A nanobody against the lysozyme inhibitor MliC

The target is MliC, the membrane-bound inhibitor of c-type lysozyme from Roseibium aggregatum: MEKINPALRQLFAVLGLFVMVTNAAAQSLSMICENPGREYQVTYTLGNREIIVNPDTEQTRYRVLAVEEAEGKLIVAAQTPNGGPAVRVHFRPYRKMEYFVDGQVFQTDGCY

The starting binder is a nanobody: EVQLVESGGGLVQAGGSLRLSCVASGIILSNNLTAWYRQPPGNERDWVATIYRTTLQYADSVKGRFTVSRDNAKNTLYLQMNSLEPEDTATYYCWDQYPQIWGQGTLVTVSS

This is the structural model for those sequences.
């Protein structure tokens, strides 16, 4: 399935046949982050453009604002709706979660 | 063992005031980023206000009407709500970024 020629995938998307194929495997990324208070799960849902903390329990939802995806990098900037707390979530090359207030990082949690 | 417990919600007439409290146990609020959120009926949870050390931030919809504060001796976060409008009707939640937990919420109903 994922061995389909890139040009062929593009053709399917152009013709509108691709809508269901965009839901292929790995439509989300997850990692475990920690601070002295607890471990917590961070999930990036690509289709919904969200970062969700502890998706199976109390959930904190951040709407994705920007994604930096270059060779070897995947970094997601997200913010709660209406201008609340923001995060920058690094999946590659190093896993970490940066927390912001007033445009500045005030806490960085390691992830694995 | 970590808990946030909100109180102070109720029914109030438009133009009125309420003060919400969030008592924390199992954590110390004084150096954490803590926030108030609200969930209007049938809607997603929206950010209201943040306090981190001396930094205070507010959603545009509540600026000038709501004030967030903290009493460190009582380990308690407050939300003073003035000039209440029917659109402020919601369940109000206390949230602490460290360790990423929510309170159970307190209902505020603003009648016209």
């Amino acid at each position: 399935m994922e061995k389909i020629n890139p040009a062929l995938r593009q053709l399917f998307a152009v013709l509108g046949l691709f809508v269901m194929v965009t839901n292929a495997a790995a439509q989300s990324l997850s990692m475990i982050c920690e601070n002295p208070g607890r471990e917590y799960q961070v999930t990036y849902t690509l289709g919904n453009r969200e970062i969700i903390v502890n998706p199976d329990t109390e959930q904190t939802r951040y709407r994705v604002l920007a994604v930096e995806e270059a060779e070897g990098k995947l970094i997601v900037a997200a913010q709660t709706p209406n201008g609340g707390p923001a995060v920058r979530v690094h999946f590659r090359p190093y896993r970490k979660m940066e927390y912001f207030v007033d445009g500045q990082v005030f806490q960085t949690d390691g992830c694995y | 063992e970590v808990q946030l417990v909100e109180s102070g919600g109720g029914l109030v007439q438009a133009g009125g005031s309420l003060r919400l409290s969030c008592v924390a146990s199992g954590i110390i609020l004084s150096n954490n980023l803590t926030a108030w959120y609200r969930q209007p009926p049938g809607n997603e949870r929206d950010w209201v206000a943040t306090i981190y050390r001396t930094t205070l931030q507010y959603a545009d919809s509540v600026k000038g009407r709501f004030t967030v504060s903290r009493d460190n001796a009582k380990n308690t976060l407050y939300l003073q709500m003035n000039s209440l409008e029917p659109e402020d009707t919601a369940t109000y939640y206390c949230w602490d970024q460290y360790p990423q937990i929510w309170g159970q919420g307190t209902l505020v109903t603003v009648s016209s």

Residues are numbered sequentially along each chain, not by an antibody scheme. The site spans several target strands and their loops. The binder's CDR3 lies along target N35 to R38 and reaches V53, T60, Y62 and Y99. CDR1 and CDR2 meet target V101 and F106, while the framework covers E58 to T60, R63 and T80 to P85. All structures and binding effects here are computed, and only experiment could confirm them. Each variant is compared with its parent, the best design up to that point.

Q57→L changes a CDR2 glutamine that only grazes target V101 and D102. Once it is introduced, the predicted interaction strengthens, and this variant becomes the parent. Leucine makes equally little contact, but binder Y37 gains a hydrogen bond to target T80 and binder E44 settles against P81. The benefit may be indirect, since the local contacts do not explain it.

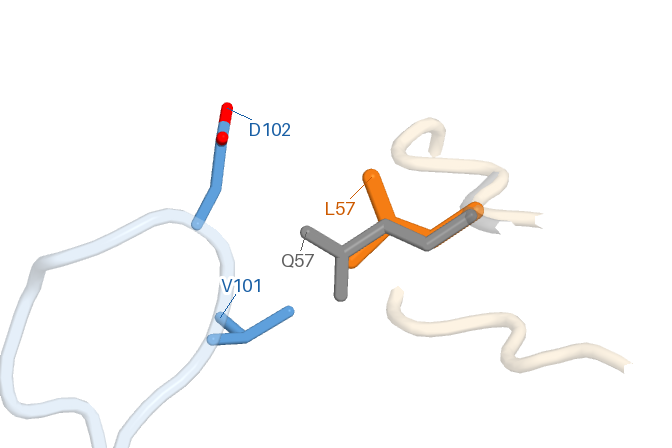
Q57→L beside target V101 and D102, with the old side chain gray, the new one orange and target residues blue. In every panel, a dashed line is a polar contact in that particular model; some don't hold up in repeat predictions, and the text doesn't count them.

L33→P replaces a CDR1 leucine resting on target V101 and F106. Owing to this change, the modelled complex weakens greatly. Proline still touches both residues, but binder Y37 and E44 lose their hold on T80 and P81. Its constrained backbone may shift how the whole nanobody sits.

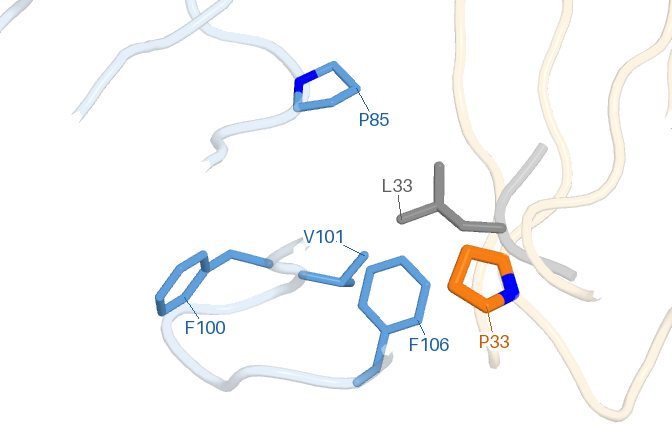
L33→P with target P85, F100, V101 and F106.

L57→D + Y98→L alters the leucine near target V101 and D102 and a CDR3 tyrosine lying against N35 and P36. The binder bearing both is predicted to underperform the parent. Aspartate finds no lasting partner, leucine keeps only N35, and the salt bridge from binder E44 to target R63 disappears. Repulsion from D102 and the loss of the tyrosine are both plausible causes.

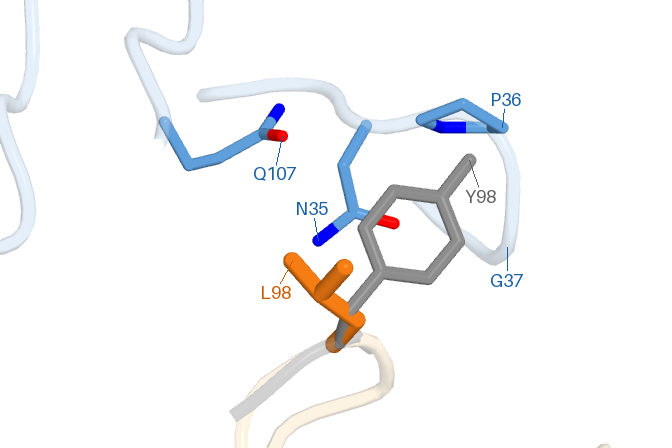
Y98→L with target N35, P36, G37 and Q107.

Y52→F removes the hydroxyl from a CDR2 ring that sits against target V101 and F106. Relative to the parent, the variant is expected to be an equivalent binder, and the change is not kept. Phenylalanine makes the same contacts, suggesting that the ring does the work on this nonpolar patch.

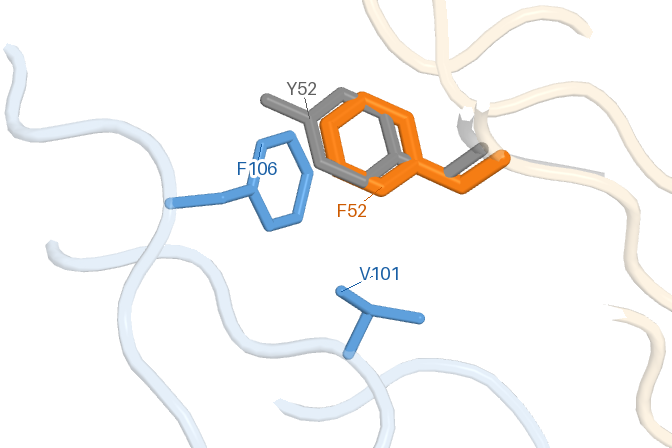
Y52→F with target V101 and F106.

L57→N puts a small amide in place of the leucine bordering target V101 and D102. With it introduced, the computed interaction weakens. Asparagine forms a hydrogen bond to D102, while binder L33 slips from V101 toward P85. An exposed hydrogen bond must compete with water, and may not repay that rearrangement.

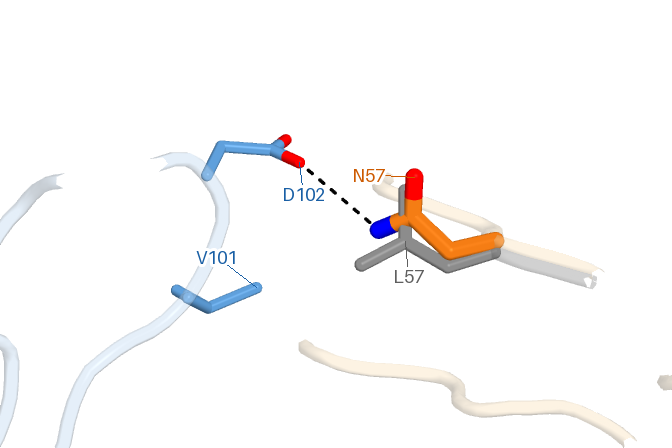
L57→N with target V101 and D102.

Y52→W + Y98→F changes the rings that meet target V101 and F106, and N35 and P36, respectively. Owing to the pair, the predicted complex weakens sharply. No reliable binding arrangement emerges, so the extra bulk at 52 cannot be separated from the missing hydroxyl at 98.

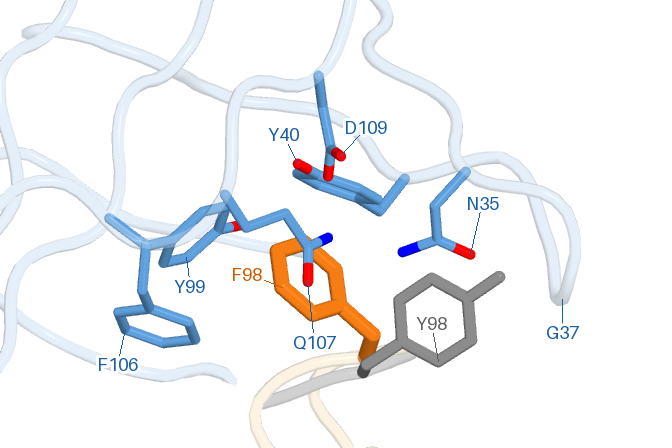
Y98→F, laid onto the earlier design's pose, with target N35, G37, Y40, Y99, F106 and Q107.

L33→F + Q100→G enlarges the leucine on target V101 and F106 and removes a CDR3 side chain that touches V53 and hydrogen-bonds to T60, Y62 and Y99. The binder bearing these changes is predicted to fall far short of the parent. Its placement becomes uncertain. Stripping away the glutamine's polar network could be costly, but so could crowding at 33.

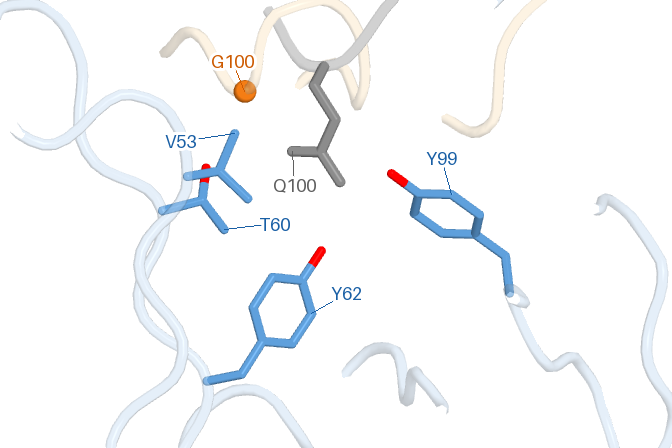
Q100→G with target V53, T60, Y62 and Y99.

Y98→I changes only the tyrosine against target N35 and P36. Relative to the parent, it makes a much poorer binder in the prediction. The model settles on no dependable pose. A branched, purely nonpolar side chain seems ill suited to this largely polar edge of the site.

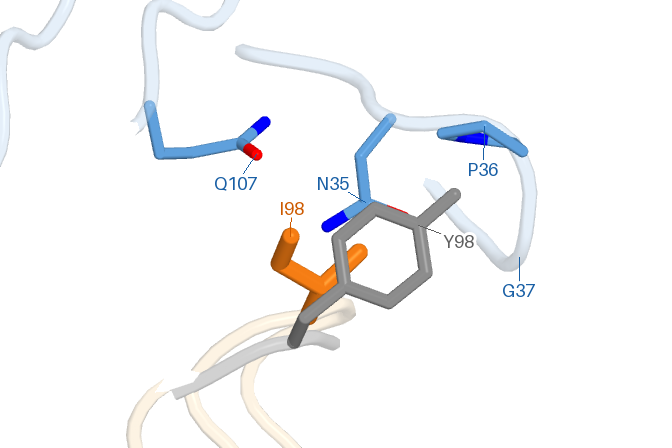
Y98→I with target N35, P36, G37 and Q107.

Y52→F + Y98→T again alters the ring on target V101 and F106 and the one on N35 and P36. Once both are introduced, the predicted interaction stays about the same, and the parent is retained. Phenylalanine keeps its contacts, and residue 98 forms a backbone hydrogen bond to N35. Threonine branches as isoleucine does but carries a hydroxyl, hinting that polarity matters more here than a ring.

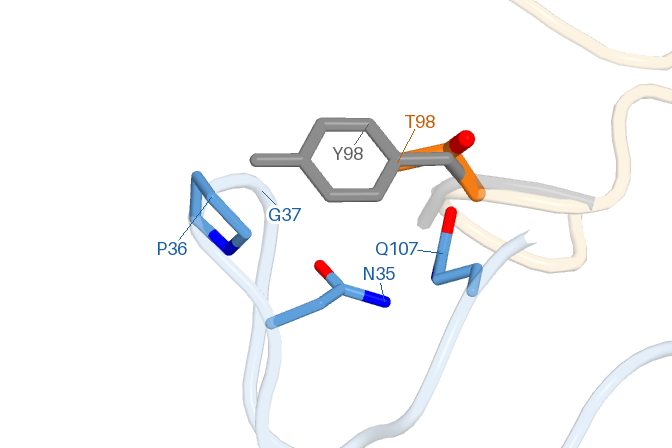
Y98→T with target N35, P36, G37 and Q107.

L57→Y places a large ring where leucine skims target V101 and D102. Owing to this change, the modelled complex weakens. Tyrosine lies against both residues, yet binder E44 leaves P81. More local contact evidently need not improve the overall fit.

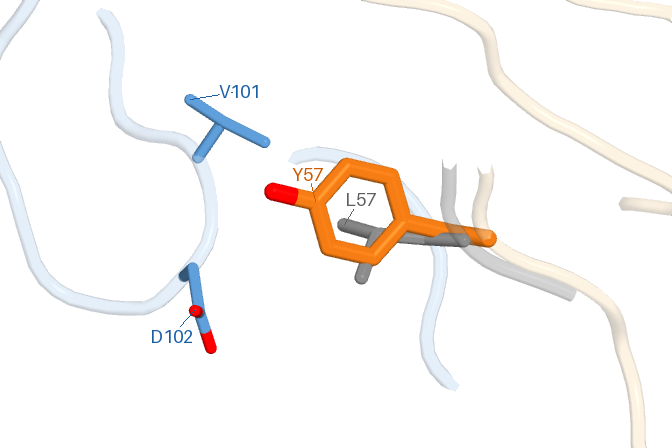
L57→Y with target V101 and D102.

P99→D replaces a CDR3 proline that leans on target R38. The binder bearing it is predicted to outperform the parent and takes its place. Residue 99 now makes a backbone hydrogen bond to R38, and neighbouring Y98 hydrogen-bonds to target N35, although binder Q100 loses its bond to target Y99. Removing proline frees a backbone NH and relaxes the loop, which probably helps it align with the target.

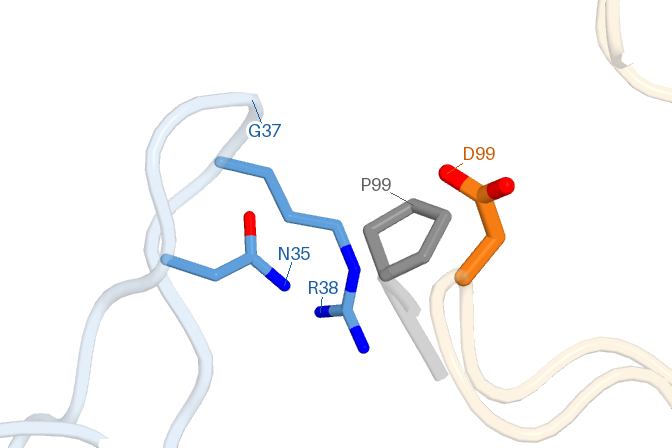
P99→D with target N35, G37 and R38.

D99→G removes the side chain from the residue whose backbone binds target R38. Relative to the parent, this gives an equivalent predicted binder, and aspartate stays. The backbone bond survives while contacts elsewhere reshuffle. This suggests that the earlier gain comes more from losing proline than from adding charge.

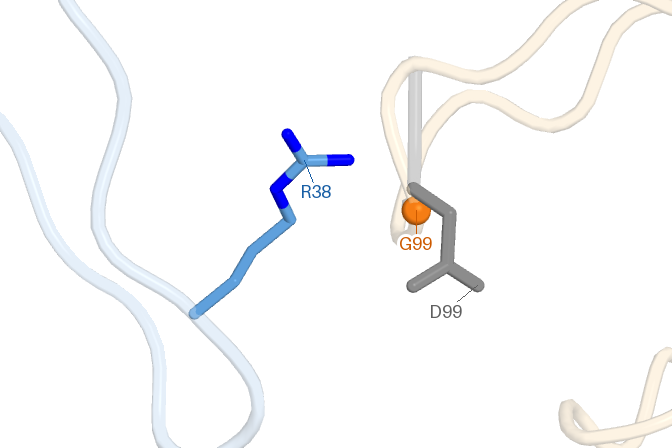
D99→G with target R38.

I101→Y enlarges a CDR3 residue that only brushes target E58. After its introduction, the computed interaction weakens greatly. The ring rests on E58, but hydrogen bonds are lost from binder W47 to target P81, Q97 to Q107 and W102 to T60. The added bulk may lever the binder away from its other footholds.

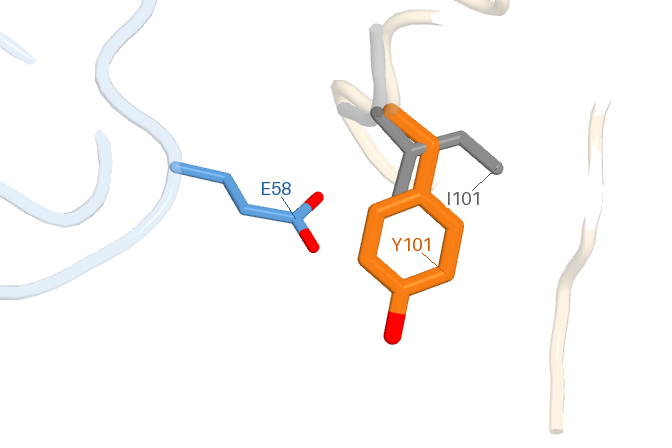
I101→Y with target E58.

T34→N + Q100→Y changes a CDR1 threonine with no lasting target contact and the glutamine that, in this parent, touches target V53 and hydrogen-bonds to T60. Owing to the pair, the predicted complex strengthens, and both changes pass into the new parent. Binder N34 also stays clear of the target. Y100 nestles among target Y40, V53, T60 and Y99 and hydrogen-bonds to Y62 and Y99, while binder D99 gains a salt bridge to R38. A hydroxyl-bearing ring suits this aromatic, partly polar pocket and is the likelier contributor, though neither change is tested alone.

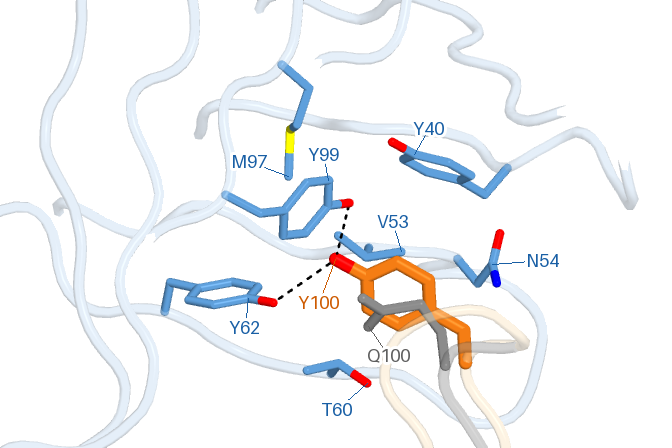
Q100→Y with target Y40, V53, N54, T60, Y62, M97 and Y99.

Y98→L, now on its own, replaces a tyrosine that lies against target N35 and P36 and hydrogen-bonds to N35 and the backbone of G37. The binder bearing it is predicted to do far worse than the parent. No trustworthy pose is found. Like isoleucine, leucine has no side-chain group for hydrogen bonding, which may be what this edge requires.

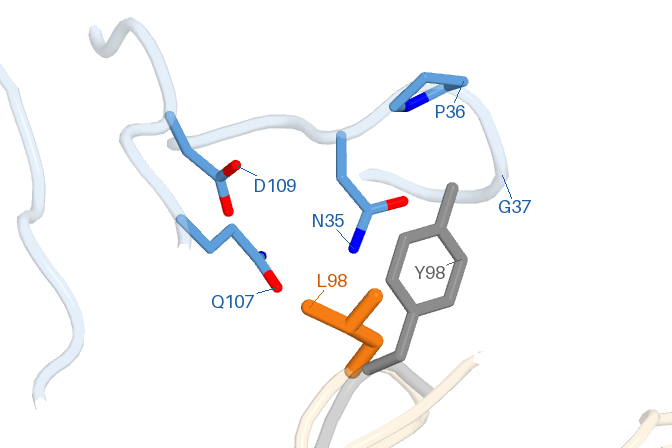
Y98→L, laid onto the earlier design's pose, with target N35, P36, G37, Q107 and D109.

W95→Y + Y98→S shrinks the CDR3 tryptophan on target T60 and P85, together with the tyrosine bound along N35 to G37. Relative to the parent, the result is expected to be a much poorer binder. Y95 makes no persistent contact, S98 keeps only the backbone bond to N35, and binder Y37 leaves T80. Either change could be responsible, but a hydroxyl at 98 is not enough to preserve this interface.

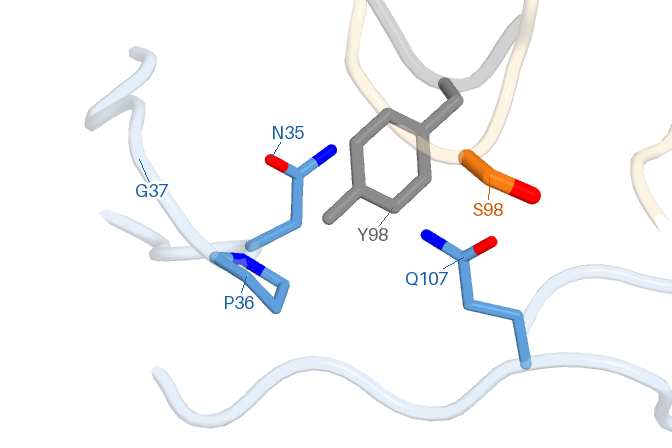
Y98→S with target N35, P36, G37 and Q107.

T50→V swaps a hydroxyl for a methyl in a CDR2 residue at the fringe of target P85 and V101. Once it is introduced, the modelled interaction weakens markedly. Valine presses against P85, while binder Y37 and E44 part from T80 and P81. A shift in seating may be involved, though the contacts hardly explain so large an effect.

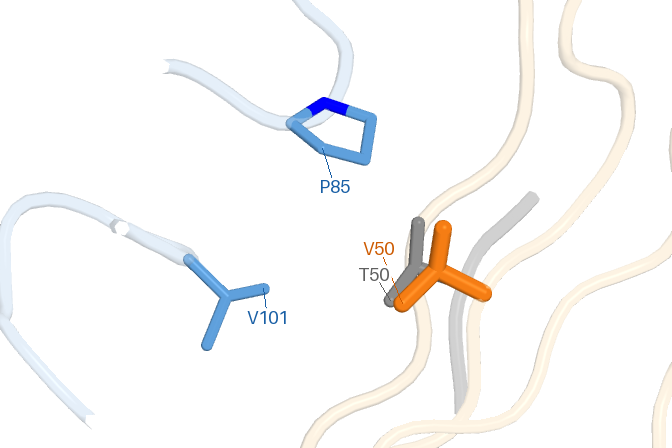
T50→V with target P85 and V101.

Y98→G + Y100→L removes both CDR3 tyrosines, one along target N35 to G37 and the other in the pocket around Y40, V53 and Y99. Owing to these changes, the predicted complex weakens greatly. Glycine retains just the backbone bond to N35. Leucine reaches Y40 and V53 but cannot hydrogen-bond to Y62 or Y99. Both losses probably count, in unknown shares.

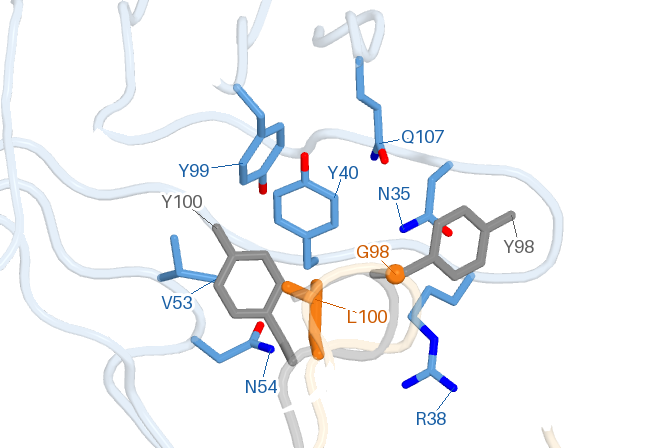
Y98→G + Y100→L with target N35, R38, Y40, V53, N54, Y99 and Q107.

L57→V + W95→K shortens the leucine that now rests on target D102 and replaces the tryptophan on T60 and P85. The binder bearing both is predicted to fall well below the parent. Valine only skims V101 and D102, lysine scarcely reaches T60, and binder Y37 loses its hydrogen bond to T80. A flexible, charged chain is probably a poor substitute for the broad indole, although the change at 57 may contribute.

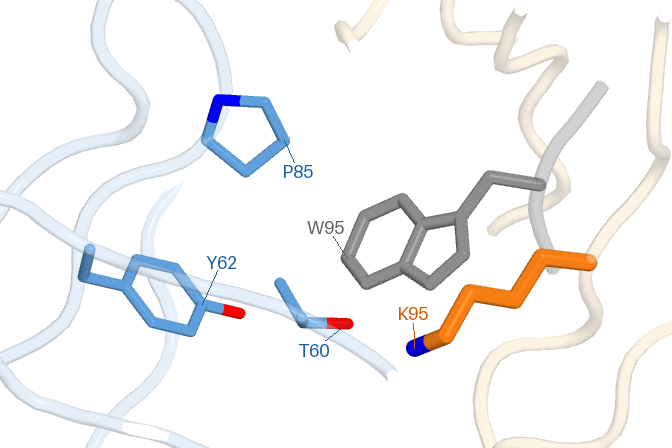
W95→K with target T60, Y62 and P85.

The best design overall carries T34→N + Q57→L + P99→D + Q100→Y. It is predicted to bind far better than the starting nanobody, with a confidently modelled interface.

Its sequence is: EVQLVESGGGLVQAGGSLRLSCVASGIILSNNLNAWYRQPPGNERDWVATIYRTTLLYADSVKGRFTVSRDNAKNTLYLQMNSLEPEDTATYYCWDQYDYIWGQGTLVTVSS

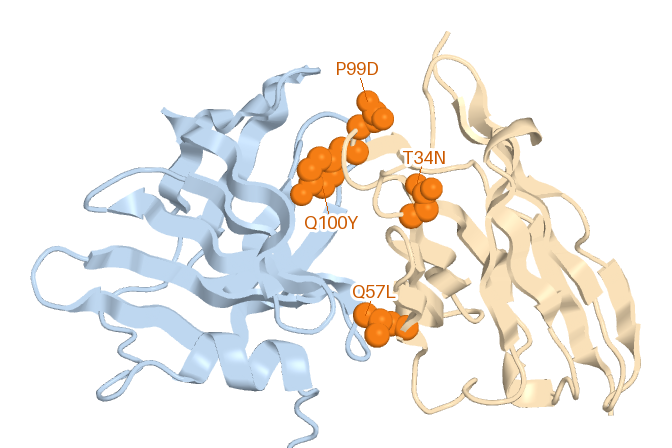
The final complex, with the target pale blue, the binder pale orange and side chains that differ from the start shown as orange spheres.

For this target, the predictions favor a CDR3 that combines aromatic packing with hydrogen bonds. Tyrosine at binder position 100, introduced together with N34, fills the pocket formed by target Y40, V53, T60, Y62 and Y99. Position 99 does better with aspartate or glycine than with proline, apparently because its backbone can bond to target R38. Position 98 favors tyrosine along target N35 to G37. Threonine is tolerated there in an earlier parent, whereas leucine and isoleucine are best avoided. Tryptophan at 95 is worth keeping against target T60 and P85, though its replacements come only in pairs of changes.

Around target V101 and F106, the predictions favor leucine over proline at binder position 33, tyrosine or phenylalanine at 52, and leucine at 57. They also favor keeping threonine at 50 and avoiding a bulky ring at 101. The framework carries much of the remaining interface, with binder Y37 on target T80, E44 on R63 and P81, W47 along P81 to P85, and W102 on E58 to T60. These positions are not varied, but their contacts often give way in variants predicted to bind less well, so a new local contact should be weighed against what it disturbs elsewhere.